Client: My target is the PqqD family protein of the HPr-rel-A system from Sphingobium subterraneum: MTHYRPAGKDALVVRSLDGFTLLYHRPSGQTHLVASPVPEIIQVLQKVDADISTLYEVLAHDFDLGDRAEAIAELTHHVDALVALGLIRPA

My starting minibinder has 63 residues: MKRKRDRSFRERLREARRRLERNAPRILDGIAEVLAESGIPPGSYRIKETDNGVTYYIERIAQ

The two are predicted to dock like this:
Amino acid sequence: MTHYRPAGKDALVVRSLDGFTLLYHRPSGQTHLVASPVPEIIQVLQKVDADISTLYEVLAHDFDLGDRAEAIAELTHHVDALVALGLIRPA
Amino acid sequence: MKRKRDRSFRERLREARRRLERNAPRILDGIAEVLAESGIPPGSYRIKETDNGVTYYIERIAQ
Repeated sequence: MTHYRPAGKDALVVRSLDGFTLLYHRPSGQTHLVASPVPEIIQVLQKVDADISTLYEVLAHDFDLGDRAEAIAELTHHVDALVALGLIRPA
Repeated sequence: MKRKRDRSFRERLREARRRLERNAPRILDGIAEVLAESGIPPGSYRIKETDNGVTYYIERIAQ
């Protein structure tokens, strides 16, 4: 079961912007604009290493994630995208 | 009981996309301000949806 973590201490500058979150990744110099659930995923991973199942459980506490299987697939898609961008990494 | 939480992730992404389309000039101005405050040189920016459909990339346009 793969756990994930942020791609480095202090690597990511996070700023709120009109219901979006602006992410500046210091090592790459890249800037991303993201919406829920990406900021919430990052916030969880900044506190604990987590696998997809754990991410679902934590987020489902505060959000209506709909069908569990569909939500897990969507979370996996978001996590895979963040890994590909270098913003989080497998543990 | 009625949940305090928003809609599904898919619905939230759709709503965010609609909000971005309605307010793009204002959001772009805000992005420019935040980047300037973070020490990134002045420039023109555009918002580009990534291939994963999850994030938007902020691309600096050369003058």

How does it sit?

Consultant: All structures and binding effects here are computed, with nothing measured. The binder's second strand pairs with a target strand, Tyr56 and Ile58 forming backbone hydrogen bonds with target Leu33 and Thr31. Its first helix lies across target Leu17, Phe20 and Leu22, and its Phe9 reaches target Pro37, Leu65 and Leu75.

Client: Binder loop residue Arg7 grazes target Asp64. Does Arg7→Asn weaken or strengthen the association?

Consultant: Neither, by prediction, so the start remains the incumbent. Asn7 hydrogen-bonds to the backbone of target Asp62 and Asp64 and rests on Phe63. Binder Arg10 loses its salt bridge to target Glu74, and the changes apparently amount to little.

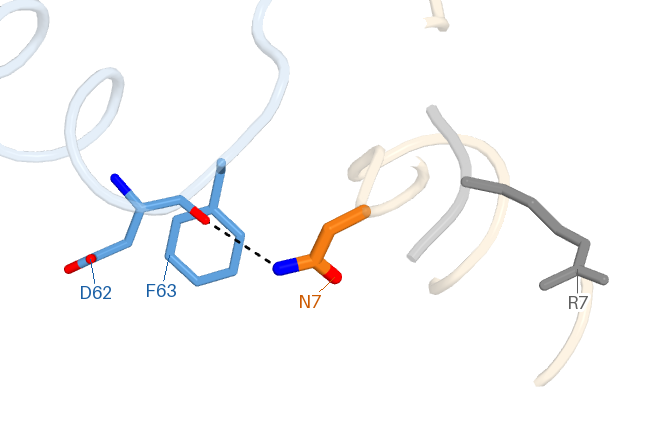
Arg7→Asn near target Asp62 and Phe63, with the old binder overlaid on the new pose, the old side chain gray, the new orange and target residues blue. In every panel, a dashed line is a polar contact in that particular model; the text follows the consensus of the predictions, so the two can differ.

Client: Lys4 brushes target Asp62, Phe9 lies against target Pro37, Leu20 meets target Phe20, and Ile58 covers target Thr31 through Leu33. Before I order Lys4→Asp, Phe9→Arg, Leu20→Phe and Ile58→Val together, do they hurt binding?

Consultant: Yes, predicted binding suffers, and no reliable pose emerges. Putting a charge into Phe9's nonpolar surroundings is a plausible cause, but any of the edits could contribute.

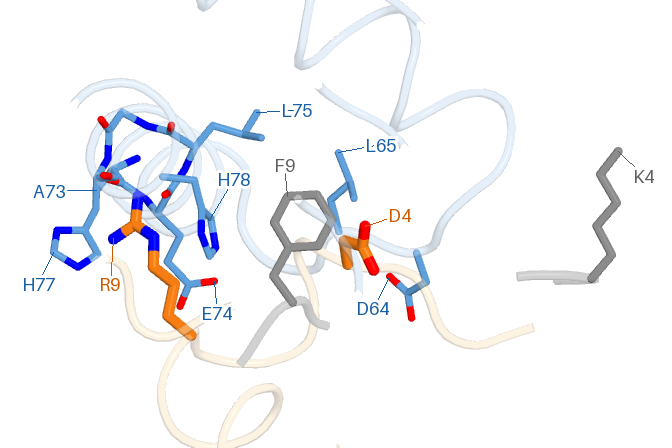
Phe9→Arg and Lys4→Asp overlaid on the earlier pose, with target residues including Asp64, Leu65 and Leu75.

Client: Val34, in the binder's helix, touches target Arg15 and Leu22. Is Val34→Leu likely to hurt the interaction?

Consultant: Yes, it is predicted to, and the candidate cannot be placed with confidence. Both side chains are hydrophobic, so shape may matter: leucine branches farther from the backbone and might fit this spot poorly.

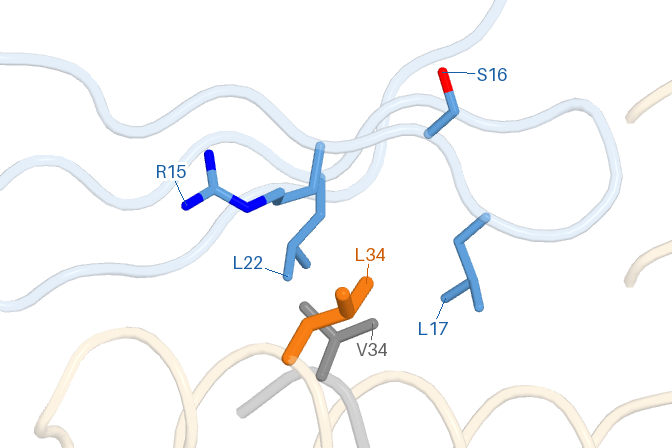
Val34→Leu beside target Arg15, Ser16, Leu17 and Leu22.

Client: Helix residue Arg10 forms salt bridges with target Glu70 and Glu74. Would you keep Arg10→Ala or drop it?

Consultant: Either way; modelled binding holds, and the incumbent stays. Ala10 has no lasting contact, suggesting that those bridges add little, as is common for charges exposed to water.

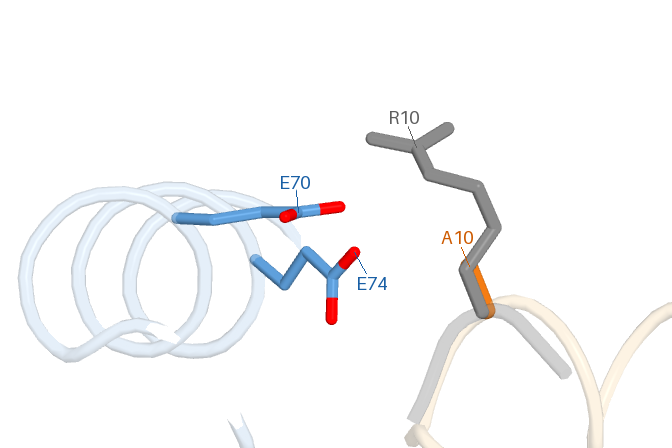
Arg10→Ala with target Glu70 and Glu74.

Client: Ser8 skims target Asp64, Arg12 hydrogen-bonds to target Ser36, Ile40 leans on target Tyr24, and Ile58 pairs with target Thr31. Which way do Ser8→Ala, Arg12→Tyr, Ile40→Met and Ile58→Phe shift affinity?

Consultant: Downward, in the prediction, with no trustworthy pose to inspect. A ring at position 58 might crowd the paired strands, though its effect cannot be separated from the others.

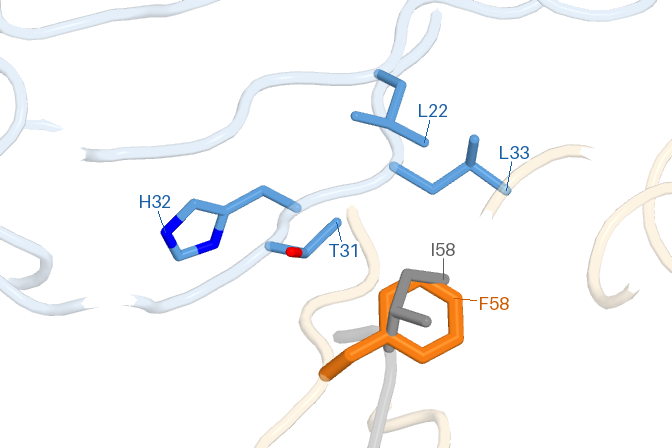
Ile58→Phe beside target Leu22, Thr31, His32 and Leu33.

Client: Loop residue Asn52 has a backbone hydrogen bond with target His77. Does Asn52→Glu strengthen or weaken the association?

Consultant: Neither is expected, so it is not adopted. Glu52 keeps that bond and also touches target Ala81. A bond through the backbone probably depends little on the side chain.

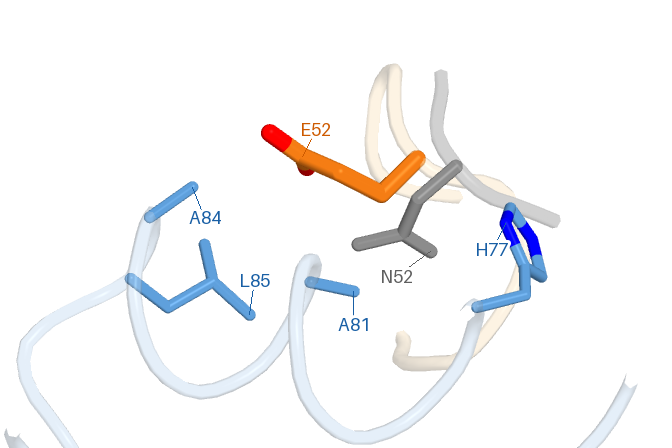
Asn52→Glu near target His77, Ala81, Ala84 and Leu85.

Client: Arg5 and Arg7 graze target Asp62 and Asp64, Arg12 meets target Ser36 and Phe63, and Ile31 sits among target Leu17, Leu22 and Leu33. Before Arg5→Gly, Arg7→Tyr, Arg12→Lys and Ile31→Glu go on my order sheet, do they hurt?

Consultant: Yes, computed binding suffers, and the pose becomes uncertain. I suspect Glu31, since burying a charge among leucines is costly, but it is not isolated here.

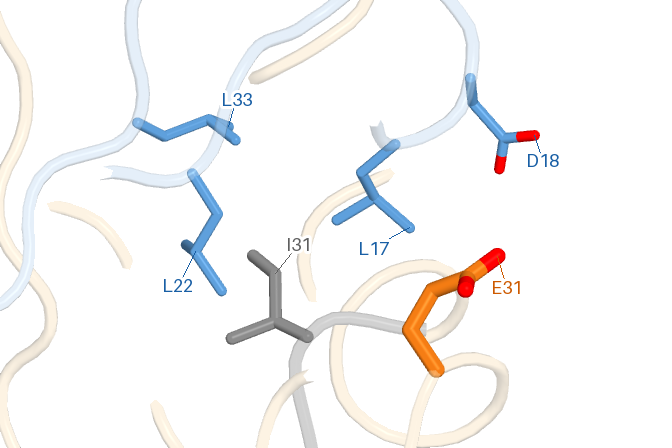
Ile31→Glu overlaid on the earlier pose, with target Leu17, Asp18, Leu22 and Leu33.

Client: Thr55, on the binder's pairing strand, touches target Val34. Is Thr55→Ile likely to harm the interaction?

Consultant: No, it is predicted to help greatly, and this candidate becomes the incumbent. Ile55 contacts target His32, Val34, Val38 and Leu85. It keeps threonine's strand-friendly branching at the beta carbon while replacing the hydroxyl with more hydrocarbon, which probably fills this largely nonpolar pocket better. Elsewhere, binder Arg7 gains a backbone bond to target Asp64, while binder Ile27 and Ser38 reach target Asp18 and Tyr24, respectively.

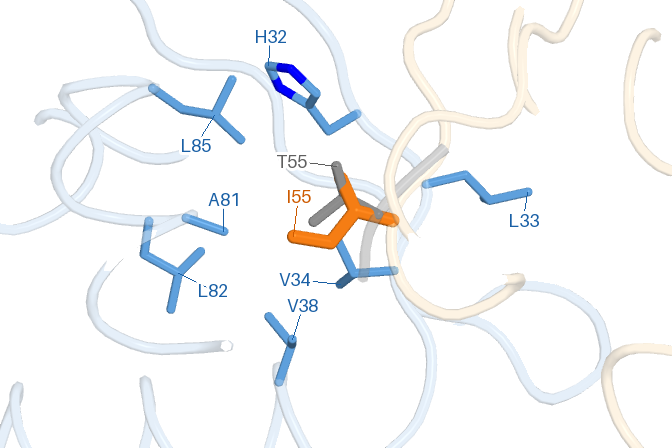
Thr55→Ile among target residues including His32, Val34, Val38 and Leu85.

Client: Arg7 now meets target Phe63 and Asp64, Arg17 brushes target Phe20, and Ser38 and Ile40 touch target Tyr24. Keep or drop a candidate with Arg7→Leu, Arg17→Ala, Ser38→Leu and Ile40→Phe?

Consultant: Drop it; predicted binding suffers badly. Leu7 and Ala17 have no stable contacts. Leu38 and Phe40 still touch target Tyr24, but binder Leu35 loses it, and binder Asp51 loses a hydrogen bond to target His77. Extra bulk around that tyrosine may unsettle the helix, though the arginine losses could matter too.

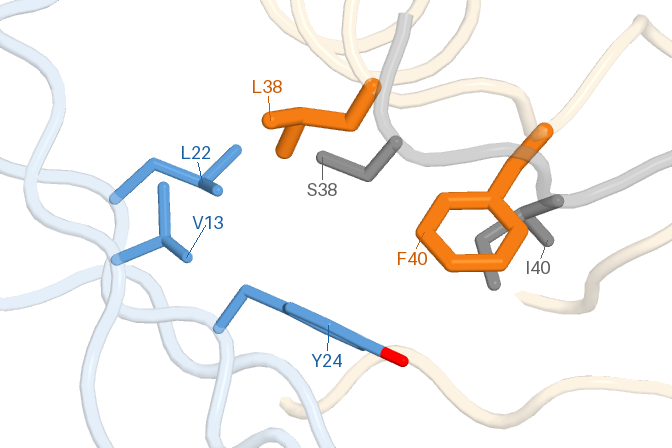
Ser38→Leu and Ile40→Phe with target Val13, Leu22 and Tyr24.

Client: In the incumbent, Lys4 skims target Asp64, Phe9 nestles by target Pro37, Phe63 and Leu65, Arg19 touches target Asp18, and Ile31 touches target Leu22. Where do Lys4→Met, Phe9→Tyr, Arg19→His and Ile31→Val move affinity?

Consultant: In neither direction, as modelled, so the incumbent stands. Met4 finds no steady partner. Tyr9 keeps target Pro37 and hydrogen-bonds to target His78, His19 hydrogen-bonds to target Asp18, and Val31 meets target Leu17, Leu22 and Leu33. Contacts lost by binder Arg7 and Arg12 may offset these gains.

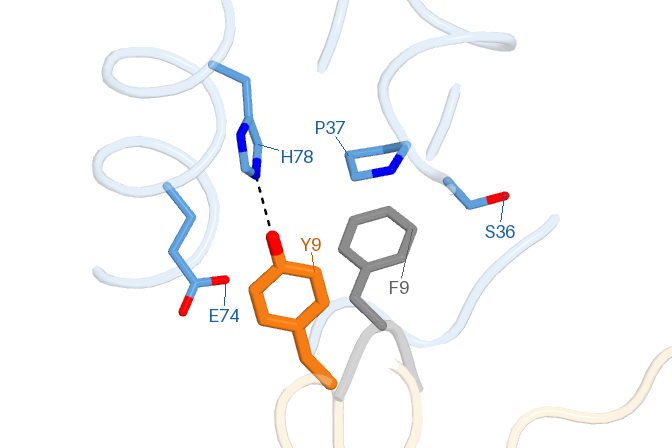
Phe9→Tyr with target Ser36, Pro37, Glu74 and His78, the old binder overlaid on the new pose.

Client: Lys4 grazes target Asp64, Val34 meets target Arg15 and Leu22, Gly53 brushes target Phe20 and Ala35, and Tyr56 lies on target Phe20 and Leu33. Do Lys4→Leu, Val34→Ile, Gly53→Ile and Tyr56→Trp weaken or strengthen the association?

Consultant: They strengthen it in the prediction, and all four join Ile55 in the incumbent. Leu4 rests on target Phe63, Ile34 adds target Leu17, and Trp56 adds target Ala35 while preserving the strand pairing. Ile53 makes no persistent contact. Broader nonpolar coverage probably helps, though no single edit can take credit. Unlike the earlier leucine, Ile34 retains valine's beta branching, which may explain why it is accommodated.

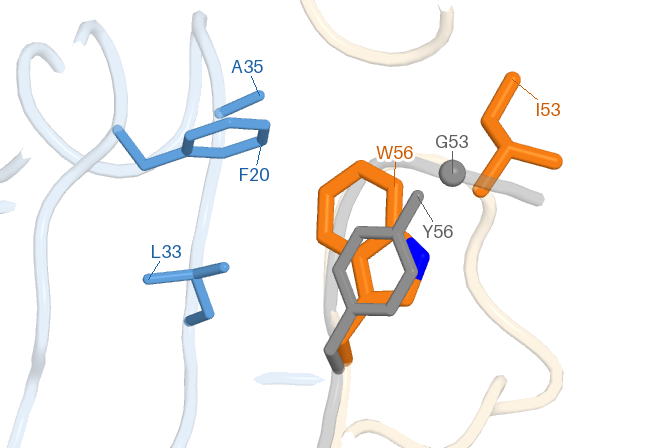
Tyr56→Trp and Gly53→Ile with target Phe20, Leu33 and Ala35.

Client: Binder Met1 has no steady hold on the target. Before I order Met1→Ser, does it hurt binding?

Consultant: No, the computed effect is essentially neutral, and Met1 stays. Ser1 is equally unengaged, so this chain end probably contributes little.

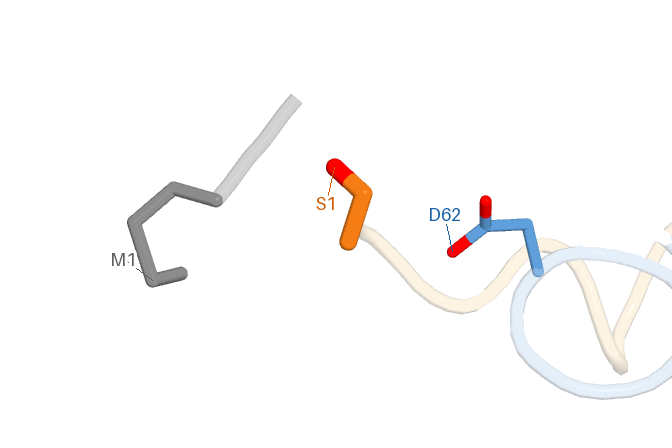
Met1→Ser with target Asp62, the old binder overlaid on the new pose.

Client: Arg5 skims target Asp62 through Asp64, Ala16 touches target Phe20, Ile55 occupies its pocket, and Tyr57 lies on target Gln30 and His32. Are Arg5→Lys, Ala16→Gly, Ile55→Leu and Tyr57→Phe likely to hurt?

Consultant: Yes, a weaker interaction is expected. Lys5 has no regular contact, Gly16 only grazes target Phe20, and Leu55 misses target Val38, while Phe57 keeps tyrosine's partners. Poorer pocket filling and glycine's tendency to loosen helices are both plausible causes.

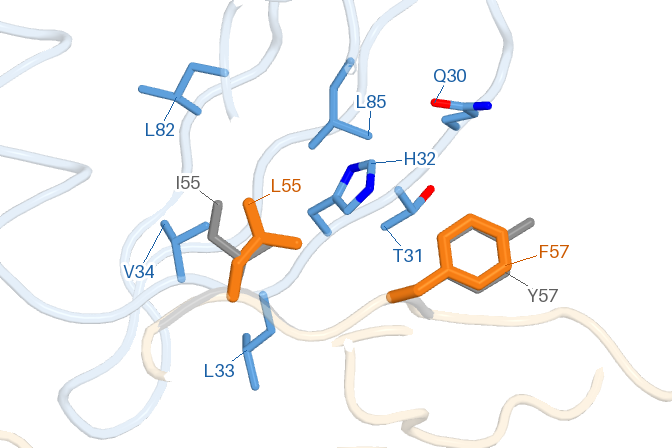
Ile55→Leu and Tyr57→Phe with target residues including Gln30, His32, Val34 and Leu85.

Client: Asp29, in the binder's helix, makes no lasting target contact. Would you keep Asp29→Ala?

Consultant: Either way; predicted binding doesn't shift, so the incumbent is unchanged. Ala29 also stays clear of the target, which likely explains the indifference.

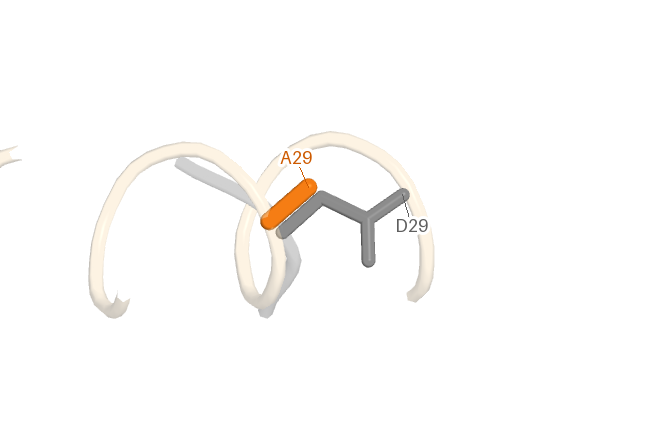
Asp29→Ala, with no target residue close enough to draw.

Client: Phe9 contacts target Ser36, Pro37, Phe63 and Leu65, and Ile27 meets target Asp18 and Phe20. Asp51 brushes target His77, and Tyr57 covers target Gln30 and His32. Predict how Phe9→Asn, Ile27→Met, Asp51→Thr and Tyr57→Thr shift affinity.

Consultant: Downward; computed affinity drops. Asn9 and Thr51 hold nothing steadily, and Thr57 hydrogen-bonds to target His32 but loses Gln30. Met27 adds target Leu17 and Leu33, yet removing two aromatic rings from the interface probably outweighs that.

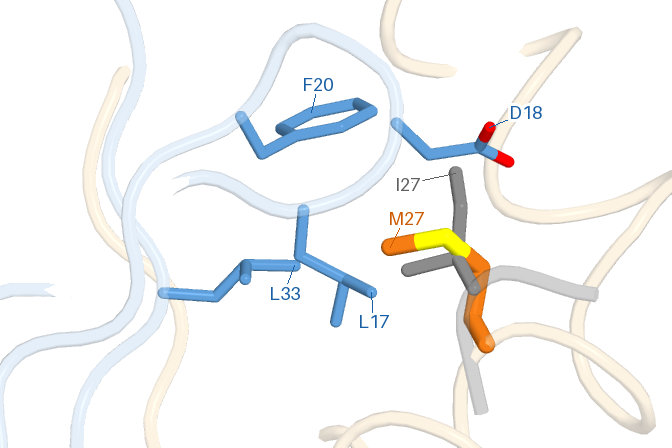
Ile27→Met with target Leu17, Asp18, Phe20 and Leu33.

Client: Leu4 touches target Phe63, Arg12 engages target Ser36, Glu40 and Phe63, Ile31 meets target Leu17 and Leu22, and Ile58 spans target Thr31 through Leu33. Do Leu4→Lys, Arg12→Leu, Ile31→Ala and Ile58→Leu weaken or strengthen the association?

Consultant: Neither, as predicted, and they are not carried forward. Leu12 keeps only target Phe63, Ala31 only target Leu22, and Leu58 only target Thr31, backbone bond included. Lys4 takes over the salt bridge to target Glu40, which may compensate, but the contacts do not fully explain why the lost packing costs so little.

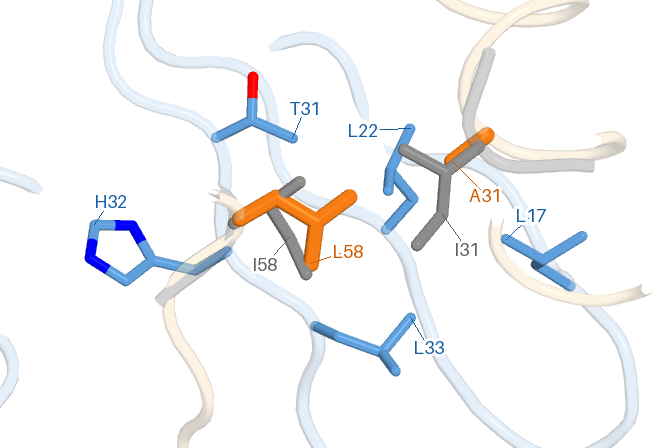
Ile58→Leu and Ile31→Ala with target Leu17, Leu22, Thr31, His32 and Leu33.

Client: Which design comes out best overall?

Consultant: The one carrying Lys4→Leu, Val34→Ile, Gly53→Ile, Thr55→Ile and Tyr56→Trp, with a confidently modelled interface and far better predicted binding than the start: MKRLRDRSFRERLREARRRLERNAPRILDGIAEILAESGIPPGSYRIKETDNIVIWYIERIAQ

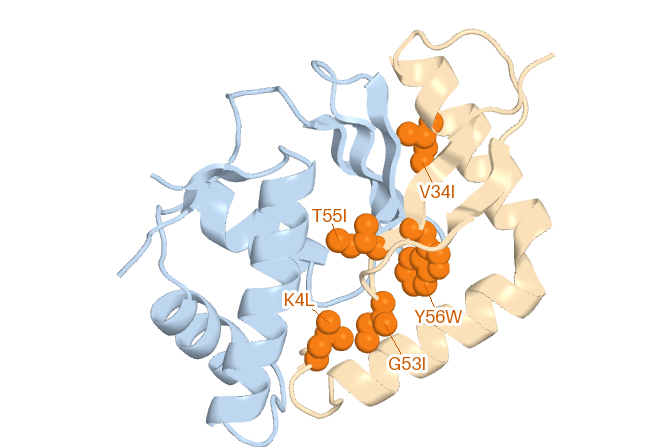
The final complex, with the target pale blue, the binder pale orange and side chains that differ from the start as orange spheres.

Client: What does this target want from a binder?

Consultant: The predictions favor a strand paired along target Thr31 to Ala35, beside a helix presenting nonpolar side chains to target Leu17, Phe20, Leu22 and Tyr24. The clearest preference is isoleucine at binder position 55, reaching target Val38 and Leu85. Mostly from combined edits, they also favor aromatic rings at binder positions 9, 56 and 57 and a beta-branched hydrophobe at 34. Binder positions 1, 7, 10, 29 and 52 tolerate the single edits tried.

They disfavor leucine in place of binder Val34. Less certainly, since these edits come in groups, they argue against charge at binder positions 9 or 31, glycine at 16, leucine at 55, valine or phenylalanine at 58, and added bulk at 38 and 40.